Substitutions in a minibinder against an Acinetobacter FCP1 homology domain-containing protein

The binder covers a surface of the Acinetobacter FCP1 homology domain-containing protein that comprises a cluster of acidic residues, a tryptophan-bearing loop and short helical segments with exposed aliphatic side chains. All structures and binding outcomes here are computational predictions, not experimental measurements.

Target sequence: MILLLDIDGVLETSPSWKKPEFLEDKFYKFNESSLKNLIEIIDKINPEIILTTTHRVNYNLMEWNQIFELRGIHVGKISKINDVKKAIDIKKRNVEIEEWFSNNRTAEFLILDDDKSLNELTDNLKNHWIQIDAMLGITESIKNQILEKINNFNYR

Starting binder sequence: MSEEEREKEAYRKKLRGIIKEYRDIVRKNSGGLGDDEKEYKLQELLEKKLPMRTLTYLRKNPDVL

Backbone model:
């Protein structure tokens, strides 16, 4: 089971016009509800996490593991959606996800993202999208929706 | 208009001002370049000068550009 995971608007939900909070590693403090709900999802399903966040270009995977560990997130496998190294080379979210799927033909994934470009996904991929409200993040209702969708994959 | 909405609009107005300033810098330094090349130069300047949090906002809110 794969989770394509964004950070801004999913885990870090402070408005962009307000000053964010940081932890001692100088990365953002996550929304407490999003963090709790993500940890519960991970504990239940042990997913592979694929980072889609624009921040992915600033840190290697060891650093991402440290960022997550400091926030109580313990993931067995973490990777990035692609090998893009510079922010300028990051494409629109829908384009990056379409390209990832063309190279990773799997049915067992969900997309946790607030990015409105995902309205332009093909219907097949759009069905995997759990649309997040950027002001709320991963609510308990969103967590339950994720777990229900994962159950449906398992019982096909 | 709520205070939150007022703060949002002030932030967006400030970003448009910064982007206009950077477009002017690119225009002055890029005489003879095509529109695609100028846009790439703008994105390079934005990436260099703005924090990733702001760049992420611009990606999700392209009407500001």
């Amino acid at each position: 089971m794969i989770l394509l995971l964004d950070i801004d608007g999913v885990l870090e939900t402070s408005p962009s016009w307000k000053k964010p909070e940081f932890l001692e590693d100088k990365f953002y403090k996550f929304n407490e509800s999003s963090l709790k709900n993500l940890i519960e999802i991970i504990d239940k399903i042990n997913p592979e996490i694929i980072l889609t966040t624009t921040h992915r270009v600033n840190y290697n995977l060891m650093e991402w593991n440290q960022i997550f560990e400091l926030r109580g997130i313990h993931v067995g496998k973490i990777s990035k959606i692609n090998d893009v190294k510079k922010a300028i080379d990051i494409k629109k979210r829908n384009v990056e996800i379409e390209e990832w799927f063309s190279n990773n033909r799997t049915a067992e994934f969900l997309i946790l993202d607030d990015d409105k470009s995902l309205n332009e996904l093909t219907d097949n991929l759009k069905n995997h999208w759990i649309q997040i409200d950027a002001m709320l993040g991963i609510t308990e209702s969103i967590k339950n929706q994720i777990l229900e969708k994962i159950n449906n994959f398992n019982y096909r | 208009m709520s205070e939150e909405e007022r703060e949002k609009e002030a932030y967006r107005k400030k970003l448009r001002g910064i982007i206009k300033e950077y477009r002017d810098i690119v225009r002055k330094n890029s005489g003879g370049l095509g529109d695609d090349e100028k846009e790439y130069k703008l994105q390079e300047l934005l990436e260099k000068k703005l924090p990733m949090r702001t760049l992420t906002y611009l990606r999700k809110n392209p009407d500001v550009l």

The binder has 65 residues and engages the target through three helices. Each candidate carries substitutions in the binder and is compared with the parent sequence, the best design up to that point.

(1) E4M/E47R. Binder E4 hydrogen-bonds to target W17 and forms a salt bridge with target K18, while binder E47 hydrogen-bonds to the target backbone at A87 and I88. The candidate is predicted to lose much of its affinity. The new methionine and arginine still touch W17 and I88, respectively, but make none of these polar bonds, which may explain the loss.

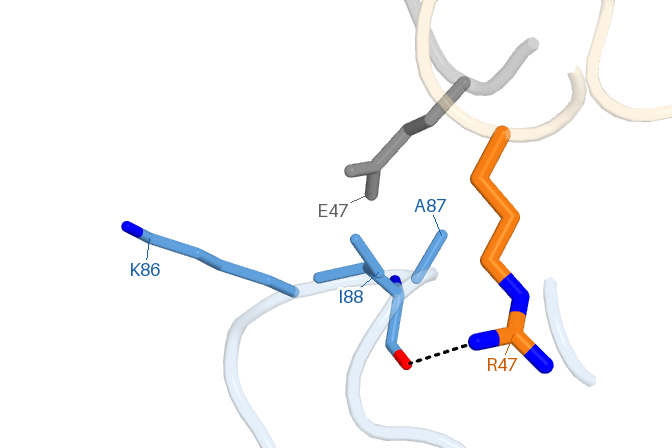
E47R near target K86, A87 and I88, with the old side chain in gray, the new one in orange and target residues in blue. In every panel, a dashed line is a polar contact in that particular model; the text follows the consensus of the predictions, so the two can differ.

(2) R53A/K60L. Binder R53 pairs with target E12 and hydrogen-bonds to the target loop at S14, P15 and K18. Binder K60 pairs with target D6 and D114. In silico, affinity declines sharply, and the binder cannot be placed reliably. Removing both positive charges probably leaves the acidic cluster without partners.

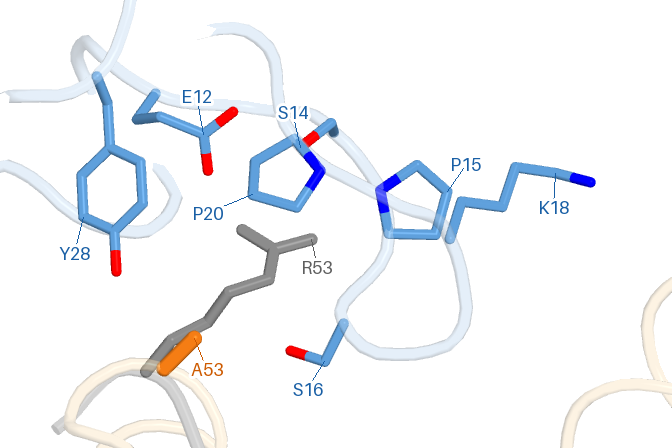
R53A, overlaid on the parent pose, near target E12, S14, P15 and Y28.

(3) Y11F/K60N. Binder Y11 rests against target S16 and W17, and binder K60 reaches the target aspartates. Upon substitution, the complex is predicted to form far less readily, with no dependable geometry. Phenylalanine retains the ring, so the likelier cause is asparagine, which is too short and too neutral to replace the lysine salt bridges.

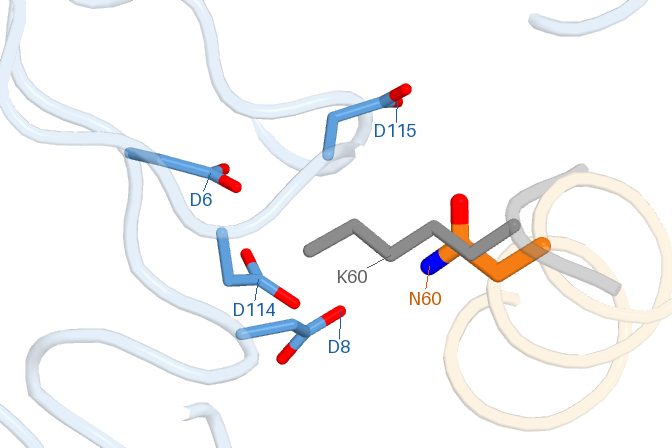
K60N near target D6, D8, D114 and D115.

(4) K8E/E47K. Binder K8 lies against target W17, and binder E47 bonds to the target backbone at A87 and I88. The modelled grip loosens greatly, and the binding mode becomes uncertain. Like arginine, lysine at position 47 cannot accept backbone hydrogen bonds and brings positive charge near target K86, although either charge reversal could be responsible.

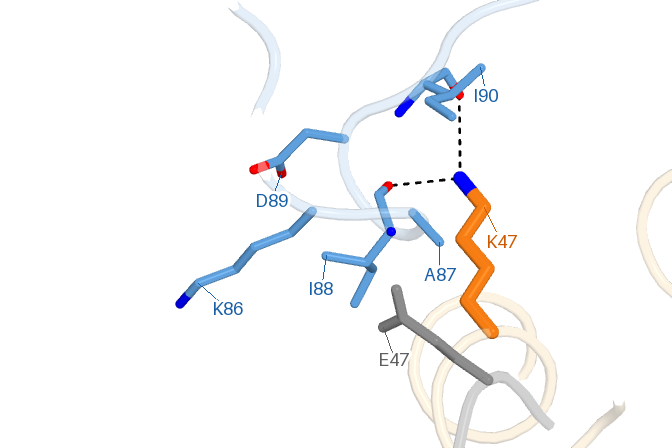
E47K near target K86, A87 and I88.

(5) R53V/T56Y. Binder R53 engages target E12 and the adjoining loop, while binder T56 touches target D8 and hydrogen-bonds to target T54. With this pair included, the binder is expected to underperform the parent sequence by a wide margin. No reliable complex emerges. Valine cannot form the salt bridge, and tyrosine may crowd the space that threonine occupies.

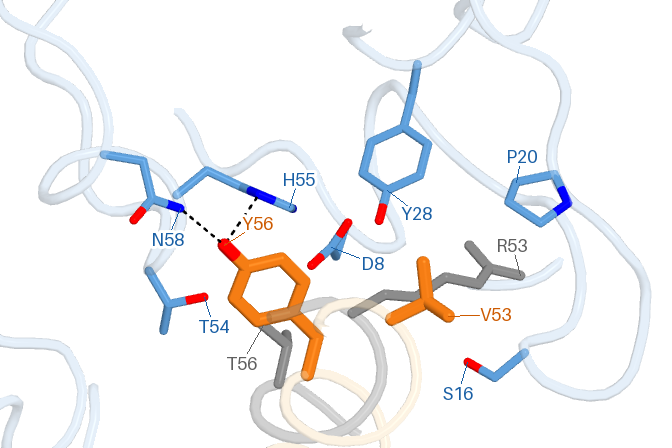
R53V/T56Y near target D8, S16, Y28, T54 and H55.

(6) E4D/R53K. Binder E4 contacts target W17 and K18, and binder R53 contacts target E12, S14, P15, K18, P20 and Y28. The candidate is predicted to gain affinity and becomes the parent sequence. Aspartate preserves the glutamate's interactions. Lysine keeps E12, S14 and Y28 and adds S16, but gives up P15, K18 and P20, while binder M52 now reaches target A87. Both charges are conserved and the smaller side chains may fit better, but the contacts do not clearly explain the gain.

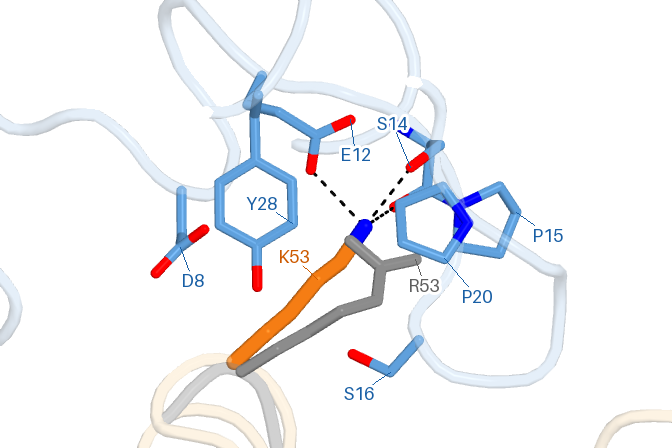
R53K near target E12, S14, S16 and Y28.

(7) D4N/K8E. Binder D4 bonds to target W17 and K18, and binder K8 leans on the same tryptophan. Computed affinity declines relative to the parent sequence. The glutamate still touches W17, whereas the asparagine only grazes W17 and K18. Loss of the hydrogen bond and salt bridge at position 4 is a plausible cause.

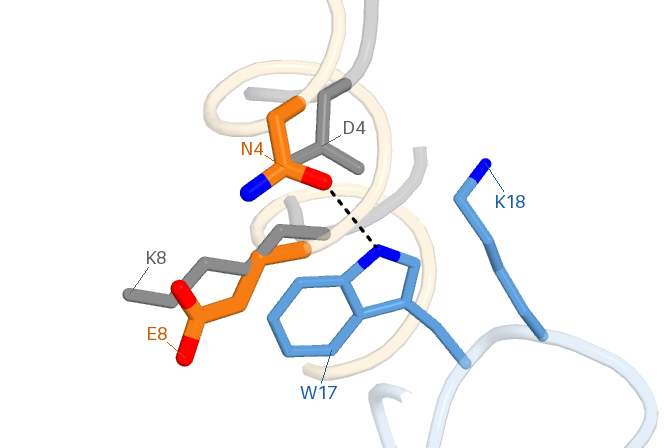
D4N/K8E near target W17 and K18.

(8) K53E/Y57F. Binder K53 pairs with target E12, and binder Y57 sits against target S16. The modelled complex forms far less readily and has no well-defined arrangement. Glutamate at position 53 would face the like charge of E12, which probably matters more than the missing tyrosine hydroxyl.

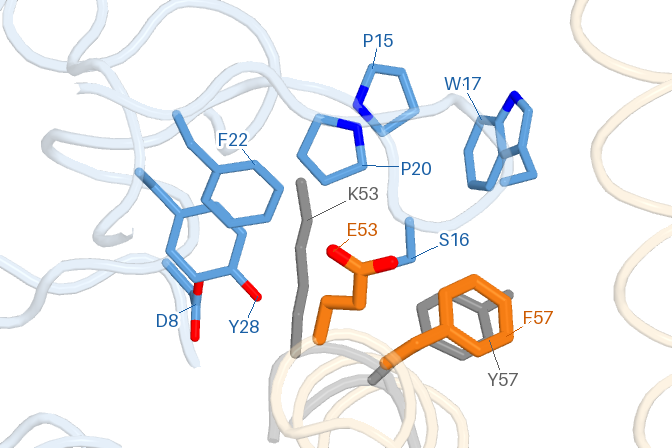
K53E/Y57F, overlaid on the parent pose, near target D8, S16 and Y28.

(9) Y11P/M52R. Binder Y11 covers target S16 and W17, and binder M52 lies against target T54, H55 and A87. The predicted grip loosens markedly, leaving the binder's position unresolved. Proline may disrupt the first helix, and arginine puts a charge where a nonpolar side chain fitted.

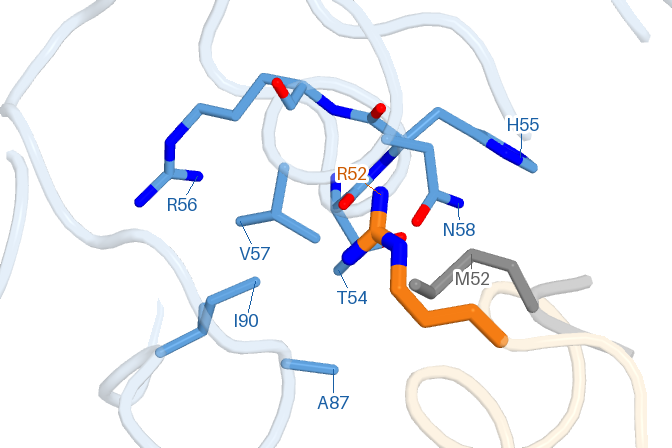
M52R, overlaid on the parent pose, near target T54, H55 and A87.

(10) D4E/R59V. Binder D4 engages target W17 and K18, while binder R59 hydrogen-bonds to the target backbone at A87 and I90. Carrying both substitutions, the binder is expected to fall far behind the parent sequence. Glutamate reproduces the aspartate's contacts, but valine touches only target T54. The lost backbone bonds are the likelier cause, and a new salt bridge between binder E44 and target K86 does not compensate.

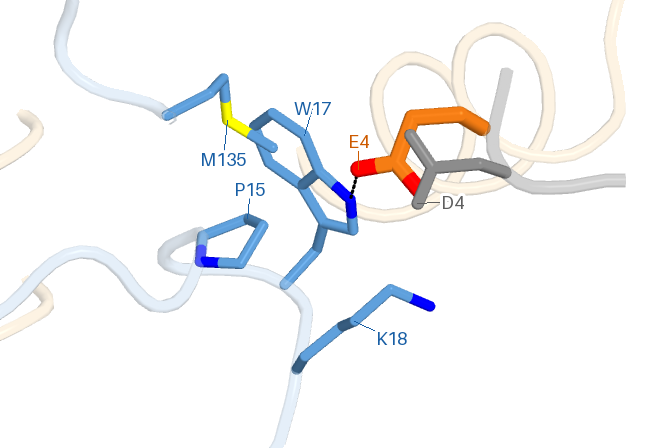
D4E near target W17 and K18.

(11) K8R/M52Q. Binder K8 touches target W17, and binder M52 touches target T54, H55 and A87. A large loss of affinity is predicted. Arginine stays against W17, and glutamine hydrogen-bonds to T54 and touches H55 but not A87. Binder R59 also leaves target I90, and binder K53 loses a hydrogen bond to target S14, suggesting that a polar residue at position 52 unsettles the third helix.

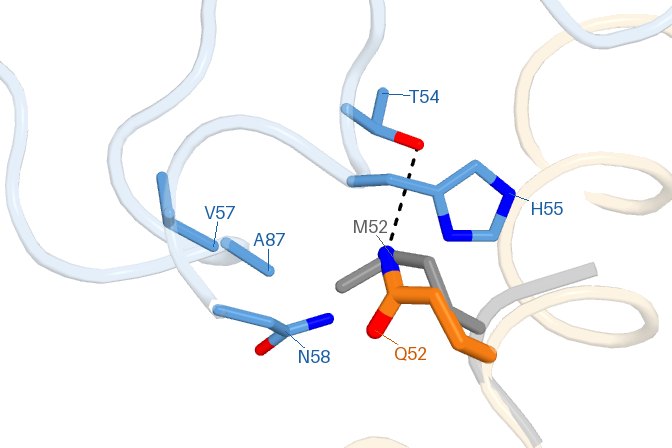
M52Q near target T54, H55 and A87.

(12) K8F/M52Q. The same residues are replaced, binder K8 beside target W17 and binder M52 beside target T54 and H55. In silico, affinity falls steeply, and no trustworthy complex is obtained. The recurrence of M52Q points to position 52, although position 8 changes in both candidates.

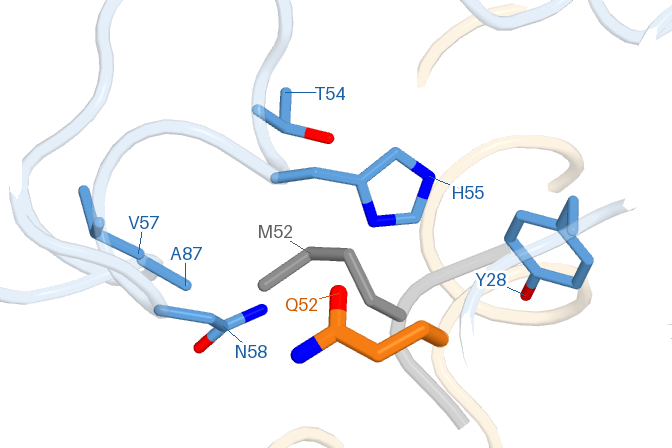
M52Q near target T54, H55, V57 and N58.

(13) E7D/E47I. Binder E7 pairs with target K18, and binder E47 hydrogen-bonds to the target backbone at A87 and I88. Upon substitution, the complex is predicted to form more readily, and this candidate becomes the parent sequence. Aspartate keeps the salt bridge, while isoleucine trades the hydrogen bonds for nonpolar contact with A87 and I88. Binder M52 no longer reaches A87. The aliphatic patch seems to suit a hydrophobic partner, so the earlier arginine and lysine may have been hampered more by their charge than by missing hydrogen bonds.

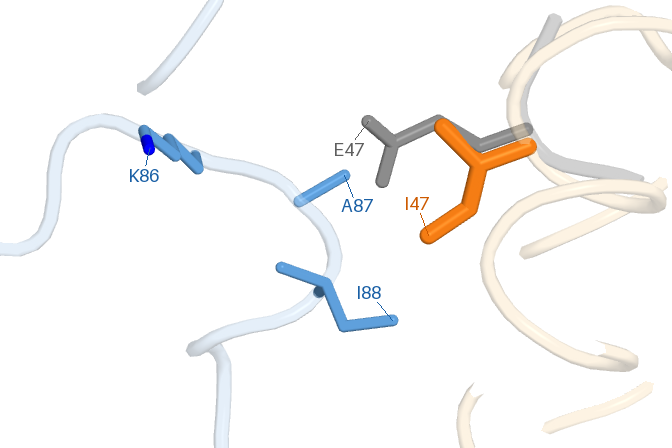
E47I near target K86, A87 and I88.

(14) Y11I/R59E. Binder Y11 rests on target S16 and W17, and binder R59 bonds to the target backbone at A87 and I90. The computed grip loosens considerably, and the placement is unreliable. Glutamate, like valine, cannot donate hydrogen bonds to backbone carbonyls, and isoleucine may cover the tryptophan less well than a ring does.

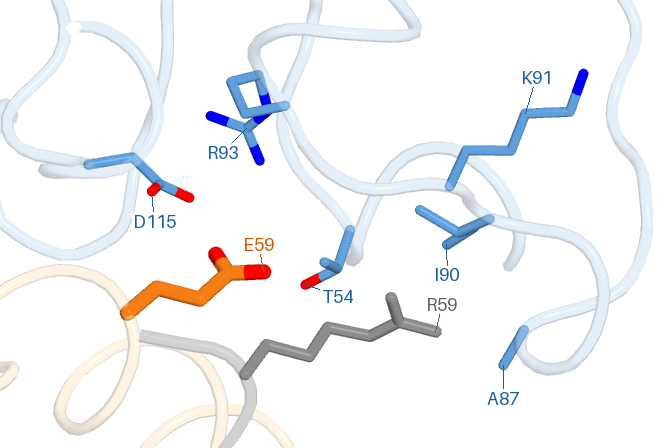
R59E, overlaid on the parent pose, near target A87, I90 and R93.

(15) M52N/T56K. Binder M52 touches target T54 and H55, while binder T56 contacts target D8 and T54. With these substitutions, the binder is expected to underperform the parent sequence substantially, and its orientation is uncertain. Asparagine again makes position 52 polar, and lysine may be too long for position 56 despite the nearby aspartates.

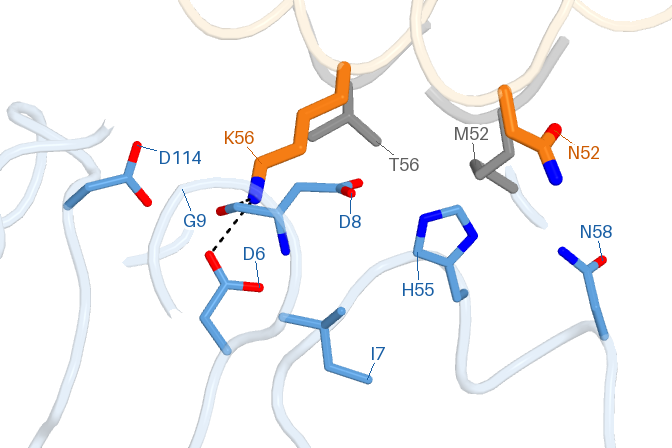
M52N/T56K near target D6, D8, H55 and D114.

(16) D7E/Y11F. Binder D7 pairs with target K18, and binder Y11 lies against target S16 and W17. The candidate is predicted to keep about the same affinity, and the parent sequence is retained. Both new residues preserve these contacts. The tyrosine hydroxyl and the length of the acid at position 7 therefore appear unimportant, which supports K60N as the main cause in candidate 3 and E47I in candidate 13.

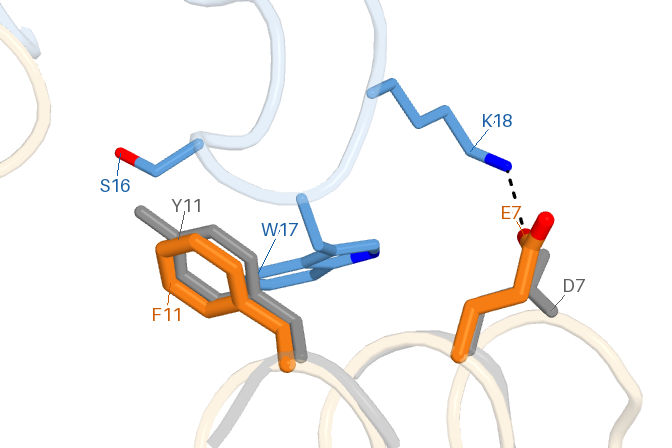
D7E/Y11F near target S16, W17 and K18.

The best design overall is candidate 13, which differs from the start by E4D/E7D/E47I/R53K. It is predicted to bind far better than the starting binder, and its interface is modelled with confidence.

Final binder sequence: MSEDERDKEAYRKKLRGIIKEYRDIVRKNSGGLGDDEKEYKLQELLIKKLPMKTLTYLRKNPDVL

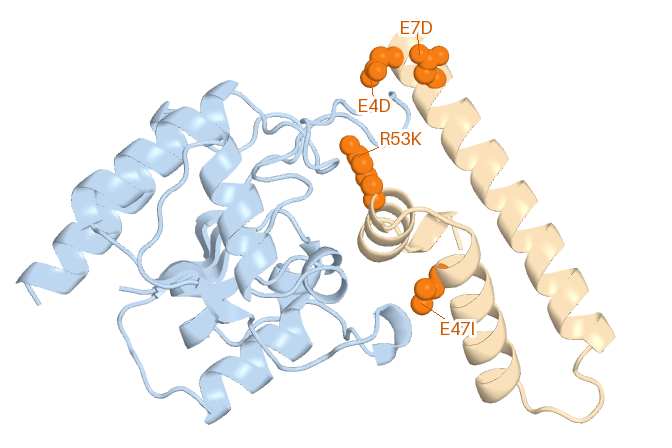
The final complex, with the target in pale blue, the binder in pale orange and the side chains that differ from the start as orange spheres.

Because substitutions come in pairs, the preferences of individual positions are inferred. On the binder's third helix, the predictions favor positive charges facing the acidic cluster, with K53 toward target E12 and K60 toward target D6 and D114. They also favor M52 against target T54 and H55, a small polar T56 beside target D8, and R59 bonded to the target backbone at A87 and I90. On the second helix, hydrophobic I47 is favored alongside Y40 and Q43 around target I88. On the first, the preference is for acids at positions 4 and 7 facing target K18, and an aromatic ring at position 11 against target W17. The predictions disfavor removing the positive charge at binder positions 53, 59 or 60, adding one at 47, making 52 polar, enlarging 56, or placing proline at 11.